User: A phenylalanine on a strand of my target lies against the binder's second helix. The target is a serine aminopeptidase S33 domain-containing protein from Pentapetalae, and the binder is a 72-residue minibinder.

Target: MVKKLVGLLHDTGSNDIVILCHGLCSTKEDDVMVNIAKALEKEGISVFRFDFAGNGESEGSFSFGNYWREADDLRAVIEHFRGATPSRGVSAILGHSKGAGVVLLYASKYQDISTVFNVSGRYDLNKGLEERAGKNFYGKDRTRWIH

Starting binder: MEPIPRKDLAKLENLLKKGSPMSEEEEEEFYRLLAKIIKALIRSPRLAYIFIYEDEDGFAYFYKFDEELLDQ

Here is the predicted structure of the unmutated complex.
């Protein structure tokens, strides 16, 4: 990893790790990130919430439209846990707002995480992801779809 | 096997469909229900998605999961 990324691990000892991805102009300390992390921790699920490069305590420069770079930041976080001793798998990735777009791009690019959660993602962003990932990614129903 | 309670899924959907802001108690219930559903889905060997997004017409959400994960 070229840049230093900073995160907080809510470690319950479980094999299940969920990674939380914050939104635009936000950090790992956003109320949505903290509240989801605490709720998952109560269910015995380990949670990692981190700052994308250029945000919060992580190195780099802030940018508005860096979705693919943030997908690569997320890749680095996932590989960090996979390369740990002992290795820890990532059972799901969850994104809020802009972070919801990032986790969808990640899933389309790397195709190695089967469980992806999108919380309060923008509709226009989902349409944009459909154009980049192909029309099958989200379906066509603007109010409901099943992938 | 820990099934996904259909009542909890319905409660979550109802909270998302409200036309007014959630109360503090409703927010706590939202996060609690979301965490329970996430827990059940990450323990499934099947591909699963839950999408929650907002547009000019209100909240919309998408999900995909195996019907066998719903409670019996």
């Amino acid at each position: 990893m070229v840049k230093k990324l900073v995160g907080l691990l809510h470690d319950t000892g479980s094999n299940d790790i969920v990674i939380l991805c914050h939104g635009l102009c936000s950090t790992k300390e956003d109320d949505v990130m903290v509240n989801i992390a605490k709720a998952l921790e109560k269910e015995g699920i380990s949670v990692f919430r981190f700052d994308f490069a250029g945000n919060g305590e992580s190195e780099g420069s802030f940018s508005f439209g860096n979705y693919w770079r943030e997908a690569d930041d997320l890749r680095a976080v996932i590989e960090h846990f996979r390369g740990a001793t002992p290795s820890r798998g990532v059972s799901a990735i969850l994104g809020h707002s802009k972070g919801a777009g990032v986790v969808l791009l990640y899933a389309s690019k790397y195709q190695d995480i089967s469980t992806v959660f999108n919380v309060s993602g923008r509709y226009d962003l989902n349409k944009g992801l459909e154009e980049r990932a192909g029309k099958n990614f989200y379906g066509k129903d603007r109010t409901r779809w099943i992938h | 096997m820990e099934p996904i309670p259909r009542k909890d899924l319905a409660k979550l959907e109802n909270l998302l469909k409200k036309g007014s802001p959630m109360s503090e108690e409703e927010e706590e219930e939202f996060y609690r229900l979301l965490a329970k559903i996430i827990k059940a889905l990450i323990r499934s060997p099947r591909l699963a998605y839950i999408f929650i997004y907002e547009d000019e017409d209100g909240f919309a959400y998408f999900y995909k999961f195996d019907e066998e994960l719903l409670d019996q």

Reply: That is target F117, and the binder's first strand pairs with the target backbone beside it. All structures and outcomes here come from computation, with nothing measured at the bench. Each trial makes swaps in the template, meaning the best binder so far, and is compared with it.

User: What about F to V at position 51 and Y to W at position 61?

Reply: Predicted affinity is about the same, so the template stays. V51 keeps target N118 but loses L104 and W145, while W61 only grazes the target. New backbone bonds from binder A48 may compensate.

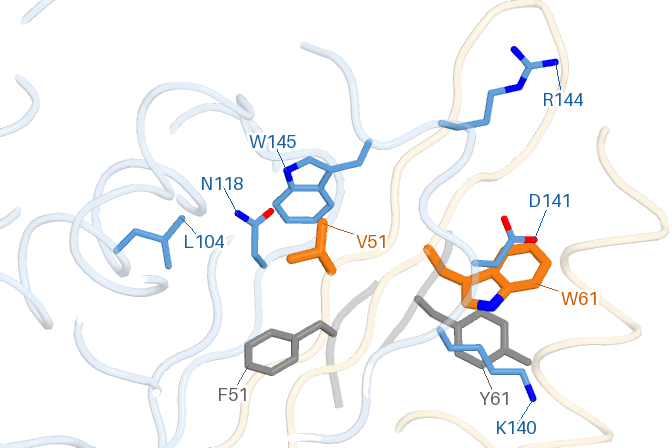
The swaps at 51 and 61, old side chains gray and new orange, with target residues including L104, N118 and W145 in blue. In every panel, a dashed line is a polar contact in that particular model; the text counts only contacts that most of the models share.

User: And I to V at position 38, L to E at position 47 and I to V at position 50?

Reply: This ranks better and becomes the template. V38 still rests on target L40 and F117, and E47 on S114. Binder A48 and V50 add backbone bonds to the target strand at S114 and V116. Longer pairing may help, though no single swap can be credited.

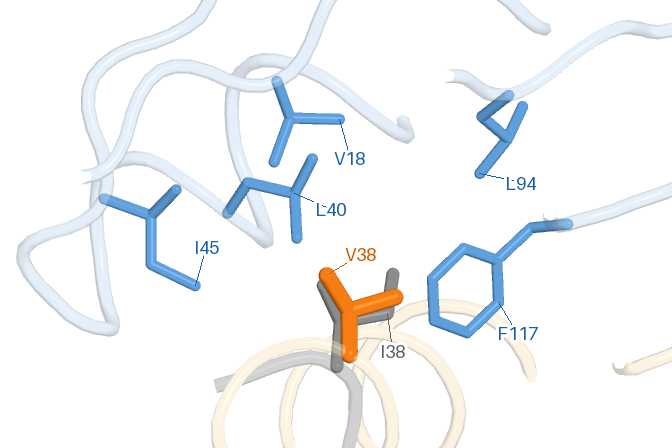
I to V at position 38, with target L40 and F117.

User: Y to E at position 31 with F to Y at position 62?

Reply: Predicted affinity is lower, so neither is kept. E31 holds target N35 but loses I36, plausibly because a charged side chain covers it poorly. Residue 62 also moves from target D141 to W145.

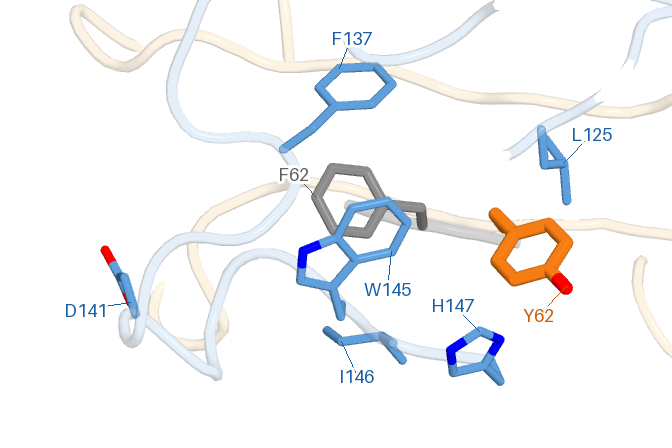
F to Y at position 62, with target D141 and W145.

User: How about E to W at position 54 and F to I at position 62?

Reply: It ranks about level, and the template stands. W54 settles against target R122, which E54 only brushed, while I62 loses target D141. The effects may cancel.

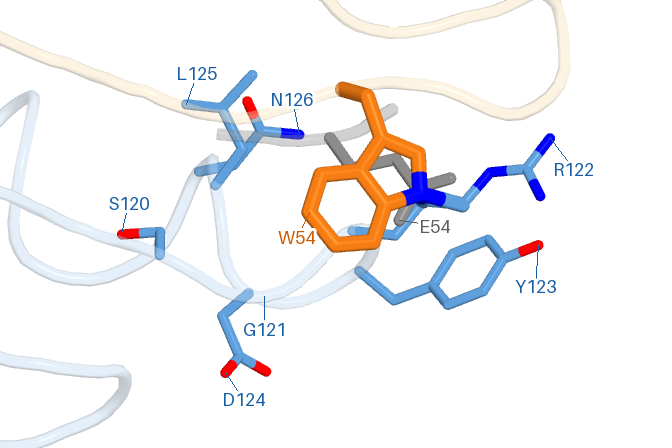
E to W at position 54, with target R122 and Y123.

User: E to L at position 54 and Y to V at position 63?

Reply: Predicted affinity hardly changes, and neither is adopted. L54 bonds to target S120 through its backbone, which needs no particular side chain. V63 gives up target T143 and just skims Y138.

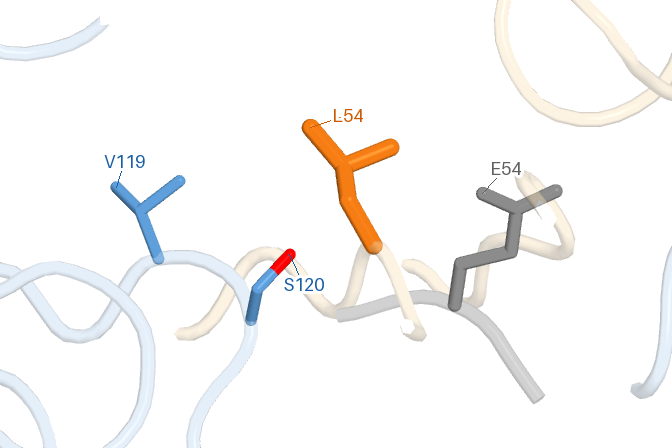
E to L at position 54, with target V119 and S120.

User: What do E to S at position 24 and F to D at position 65 do?

Reply: They are predicted to boost binding, and both join the template. Neither new residue holds the target, and F65 only grazed its R142. The binder shifts, bringing its I52 onto target V119, but the contacts offer no clear cause.

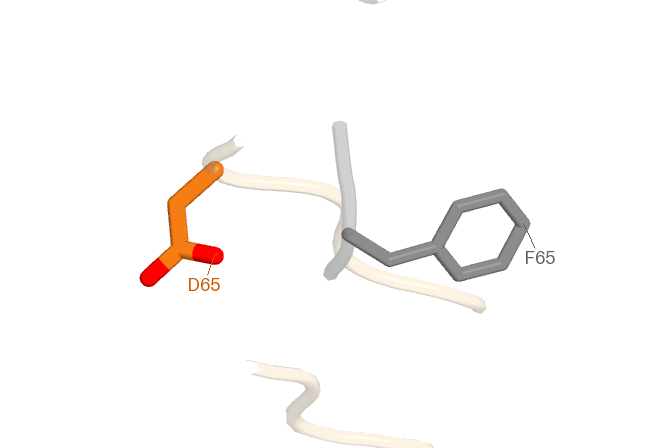
F to D at position 65, with no target residue close enough to draw.

User: K to R at position 39 and R to K at position 43?

Reply: The ranking is about the same, leaving the template unchanged. Like lysine, R39 forms a salt bridge with target E43 and lies against I45, so either positive residue seems to serve. Binder position 43 has no lasting contact either way.

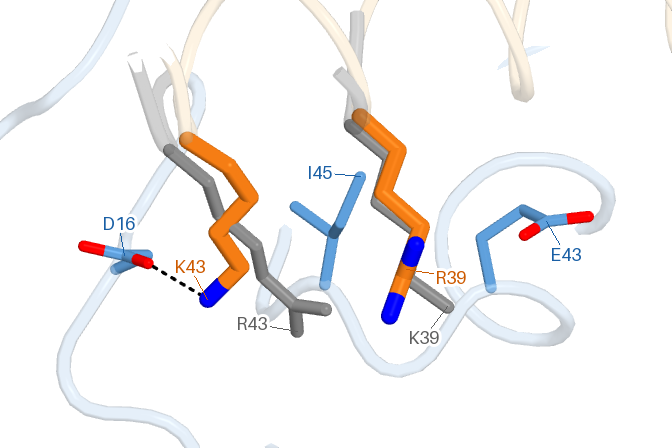
The swaps at 39 and 43, with target D16, E43 and I45.

User: A to E at position 10 and P to G at position 45?

Reply: Predicted affinity is higher, making this the template. Neither position engages the target, but binder L34 now reaches target F117, binder Y53 meets W145, and binder K39 bonds to the E43 backbone. Glycine may let the loop resettle the binder, though its effect is not isolated.

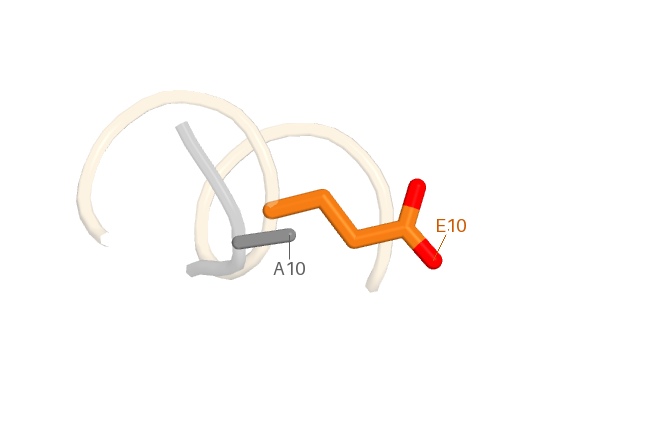
A to E at position 10, with no target residue in drawing range.

User: And E to K at position 27 with I to A at position 37?

Reply: That ranks worse and is dropped. Position 27 stays clear of the target, and A37 loses a faint touch on F117. Binder L34 and L41 slip off target F117 and T115, respectively, so I37 may help seat the helix.

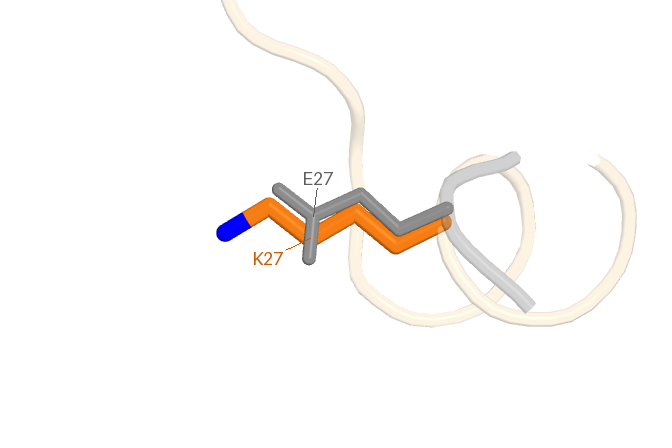
E to K at position 27, with no target residue nearby to draw.

User: V to L at position 50 and F to I at position 62?

Reply: The pair is predicted to diminish binding, so the template holds. L50 preserves the strand pairing. In this template F62 lies against target L129, E130, R132 and A133, and I62 loses that patch. This may be why the same swap was tolerated earlier, when F62 met only D141.

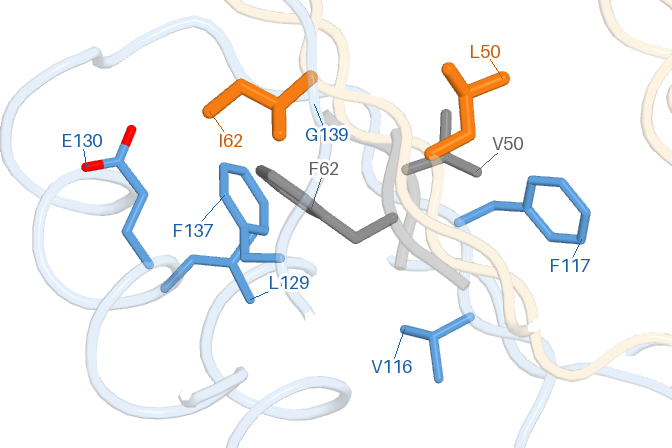
The swaps at 50 and 62, with target V116, F117, L129 and E130.

User: What about L to Y at position 34 and F to L at position 62?

Reply: Predicted affinity is far lower, and both are discarded. Y34 trades target F117 for V119 and a bond to the N118 backbone, while L62 leaves the helical patch for target F137. Either a bulky polar group in a greasy site or the lost ring could be responsible.

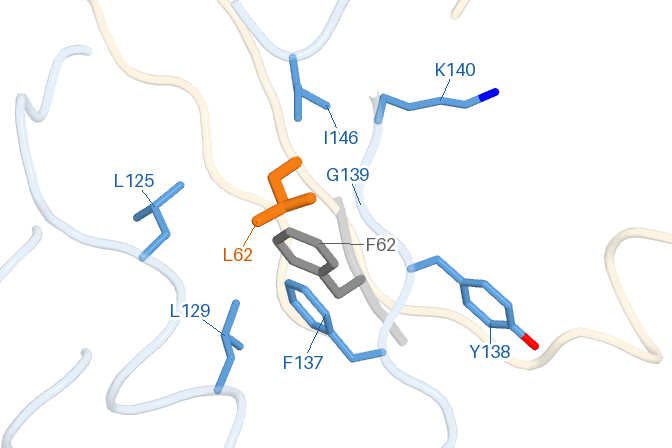
F to L at position 62, with target L129 and F137.

User: A to W at position 35 and I to F at position 52?

Reply: This ranks far worse and is not kept. No reliable placement of the binder emerges, so the new contacts are unknown. A35 sat against target A39 and L40, where tryptophan probably cannot fit, but replacing I52, which paired with target N118 and S120, may also matter.

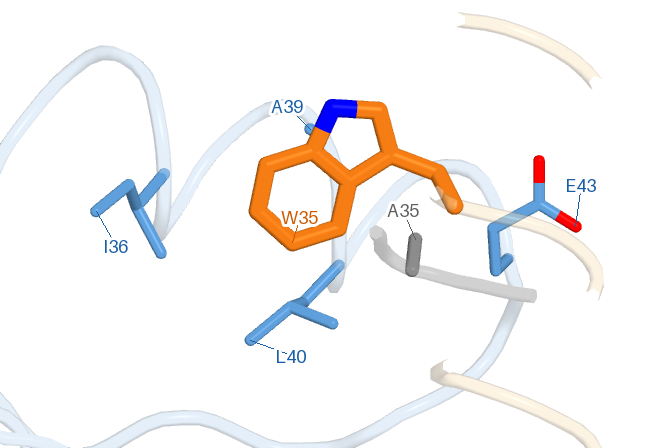
A to W at position 35, with target A39 and L40.

User: E to K at position 27, K to R at position 39 and K to L at position 64?

Reply: Together they lower predicted affinity, and the template stays. R39 retains target E43, and K27 makes no contact, but L64 loses lysine's hydrogen bond to the target I113 backbone. That loss or the charge reversal at 27 may be the cost.

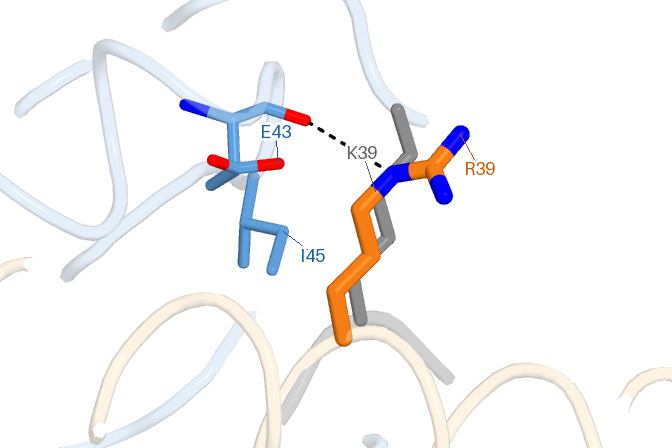
K to R at position 39, with target E43 and I45.

User: How do A to G at position 35 and E to Y at position 47 fare?

Reply: They are predicted to diminish binding sharply and are left out. Y47 still meets target S114, but G35 scarcely reaches A39 and L40. Glycine removes a packing methyl group and may loosen the helix.

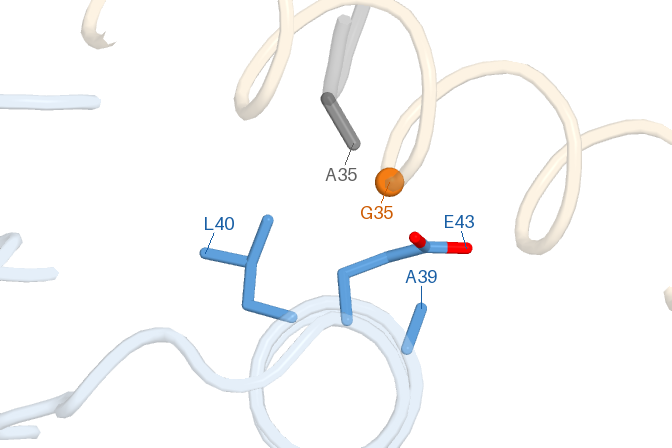
A to G at position 35, with target A39, L40 and E43.

User: D to N at position 57 and L to A at position 70?

Reply: The design ranks worse, so neither carries forward. D57 had a salt bridge and a backbone bond with target K140, and neutral N57 loses both. Position 70 stays off the target, making the missing charge the likelier cause.

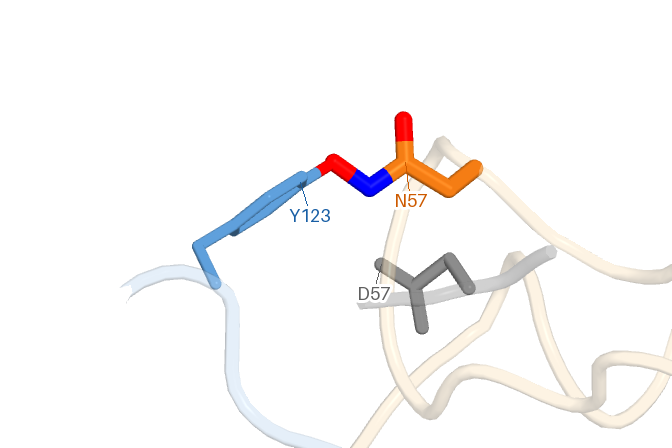
D to N at position 57, with target Y123.

User: L to A at position 41 and Y to F at position 61?

Reply: Predicted affinity is much lower, and the template remains. A41 keeps target F117 but loses T115. Y61 bonded to target N136 and lay against Y138, whereas F61 merely brushes R144 and W145. Both the helix and the second strand may be unsettled.

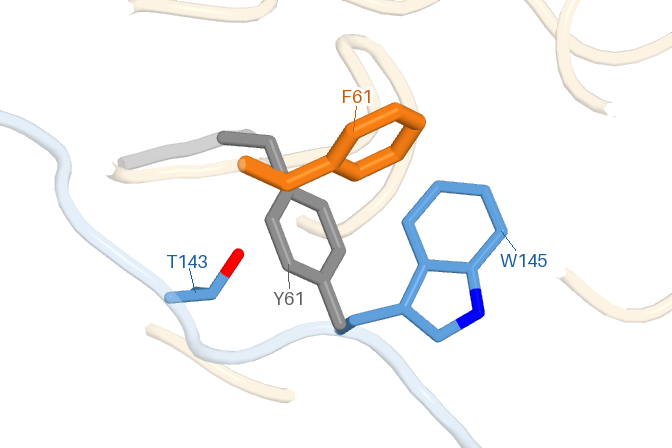
Y to F at position 61, with target T143 and W145.

User: A to T at position 48 and Y to M at position 49?

Reply: It ranks far worse and is set aside. T48 keeps the backbone pairing, but M49 loses target L104 and hardly reaches A107 and V116. A flexible chain probably covers this hydrophobic patch less well than a ring.

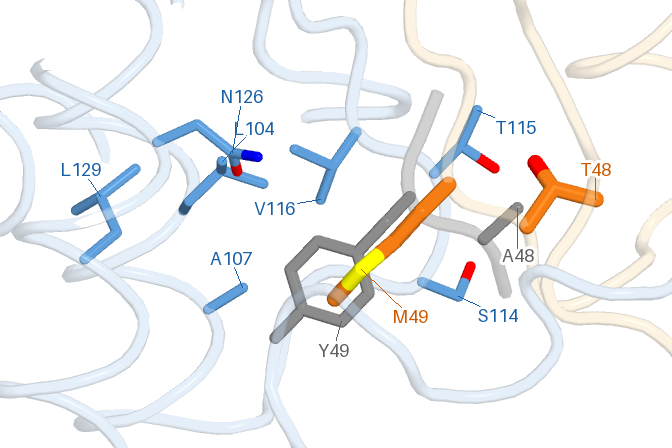
The swaps at 48 and 49, with target L104, A107 and V116.

User: Which design is best overall?

Reply: The template carrying E10, S24, V38, G45, E47, V50 and D65. It ranks far better than the start, with a confidently predicted interface.

Its sequence: MEPIPRKDLEKLENLLKKGSPMSSEEEEEFYRLLAKIVKALIRSGREAYVFIYEDEDGFAYFYKDDEELLDQ

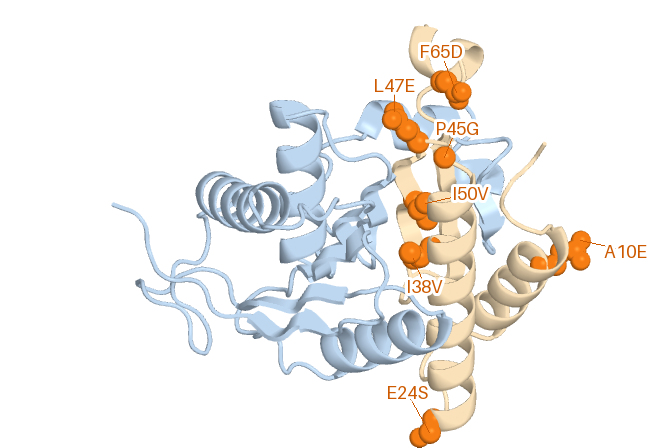
The final complex, target pale blue and binder pale orange, with side chains that differ from the start as orange spheres.

User: What does this target want from a binder?

Reply: The predictions favor a hydrophobic helix face, with binder L34, V38 and L41 around target F117, Y31 over target I36, and a small alanine at 35. A positive side chain at 39 suits target E43.

They also favor backbone pairing from binder 48, 50 and 52 along target S114 to S120, with aromatic Y49 covering L104 and A107. On the second strand, acidic D57 meets target K140, Y61 meets N136 and Y138, and F62 covers the patch from L129 to A133.

Because the swaps came in groups, individual preferences are inferred. Still, the predictions argue against glycine or bulk at 35, tyrosine at 34, shortening 41, neutralizing 57, and replacing the aromatics at 49, 61 and 62 once they are seated.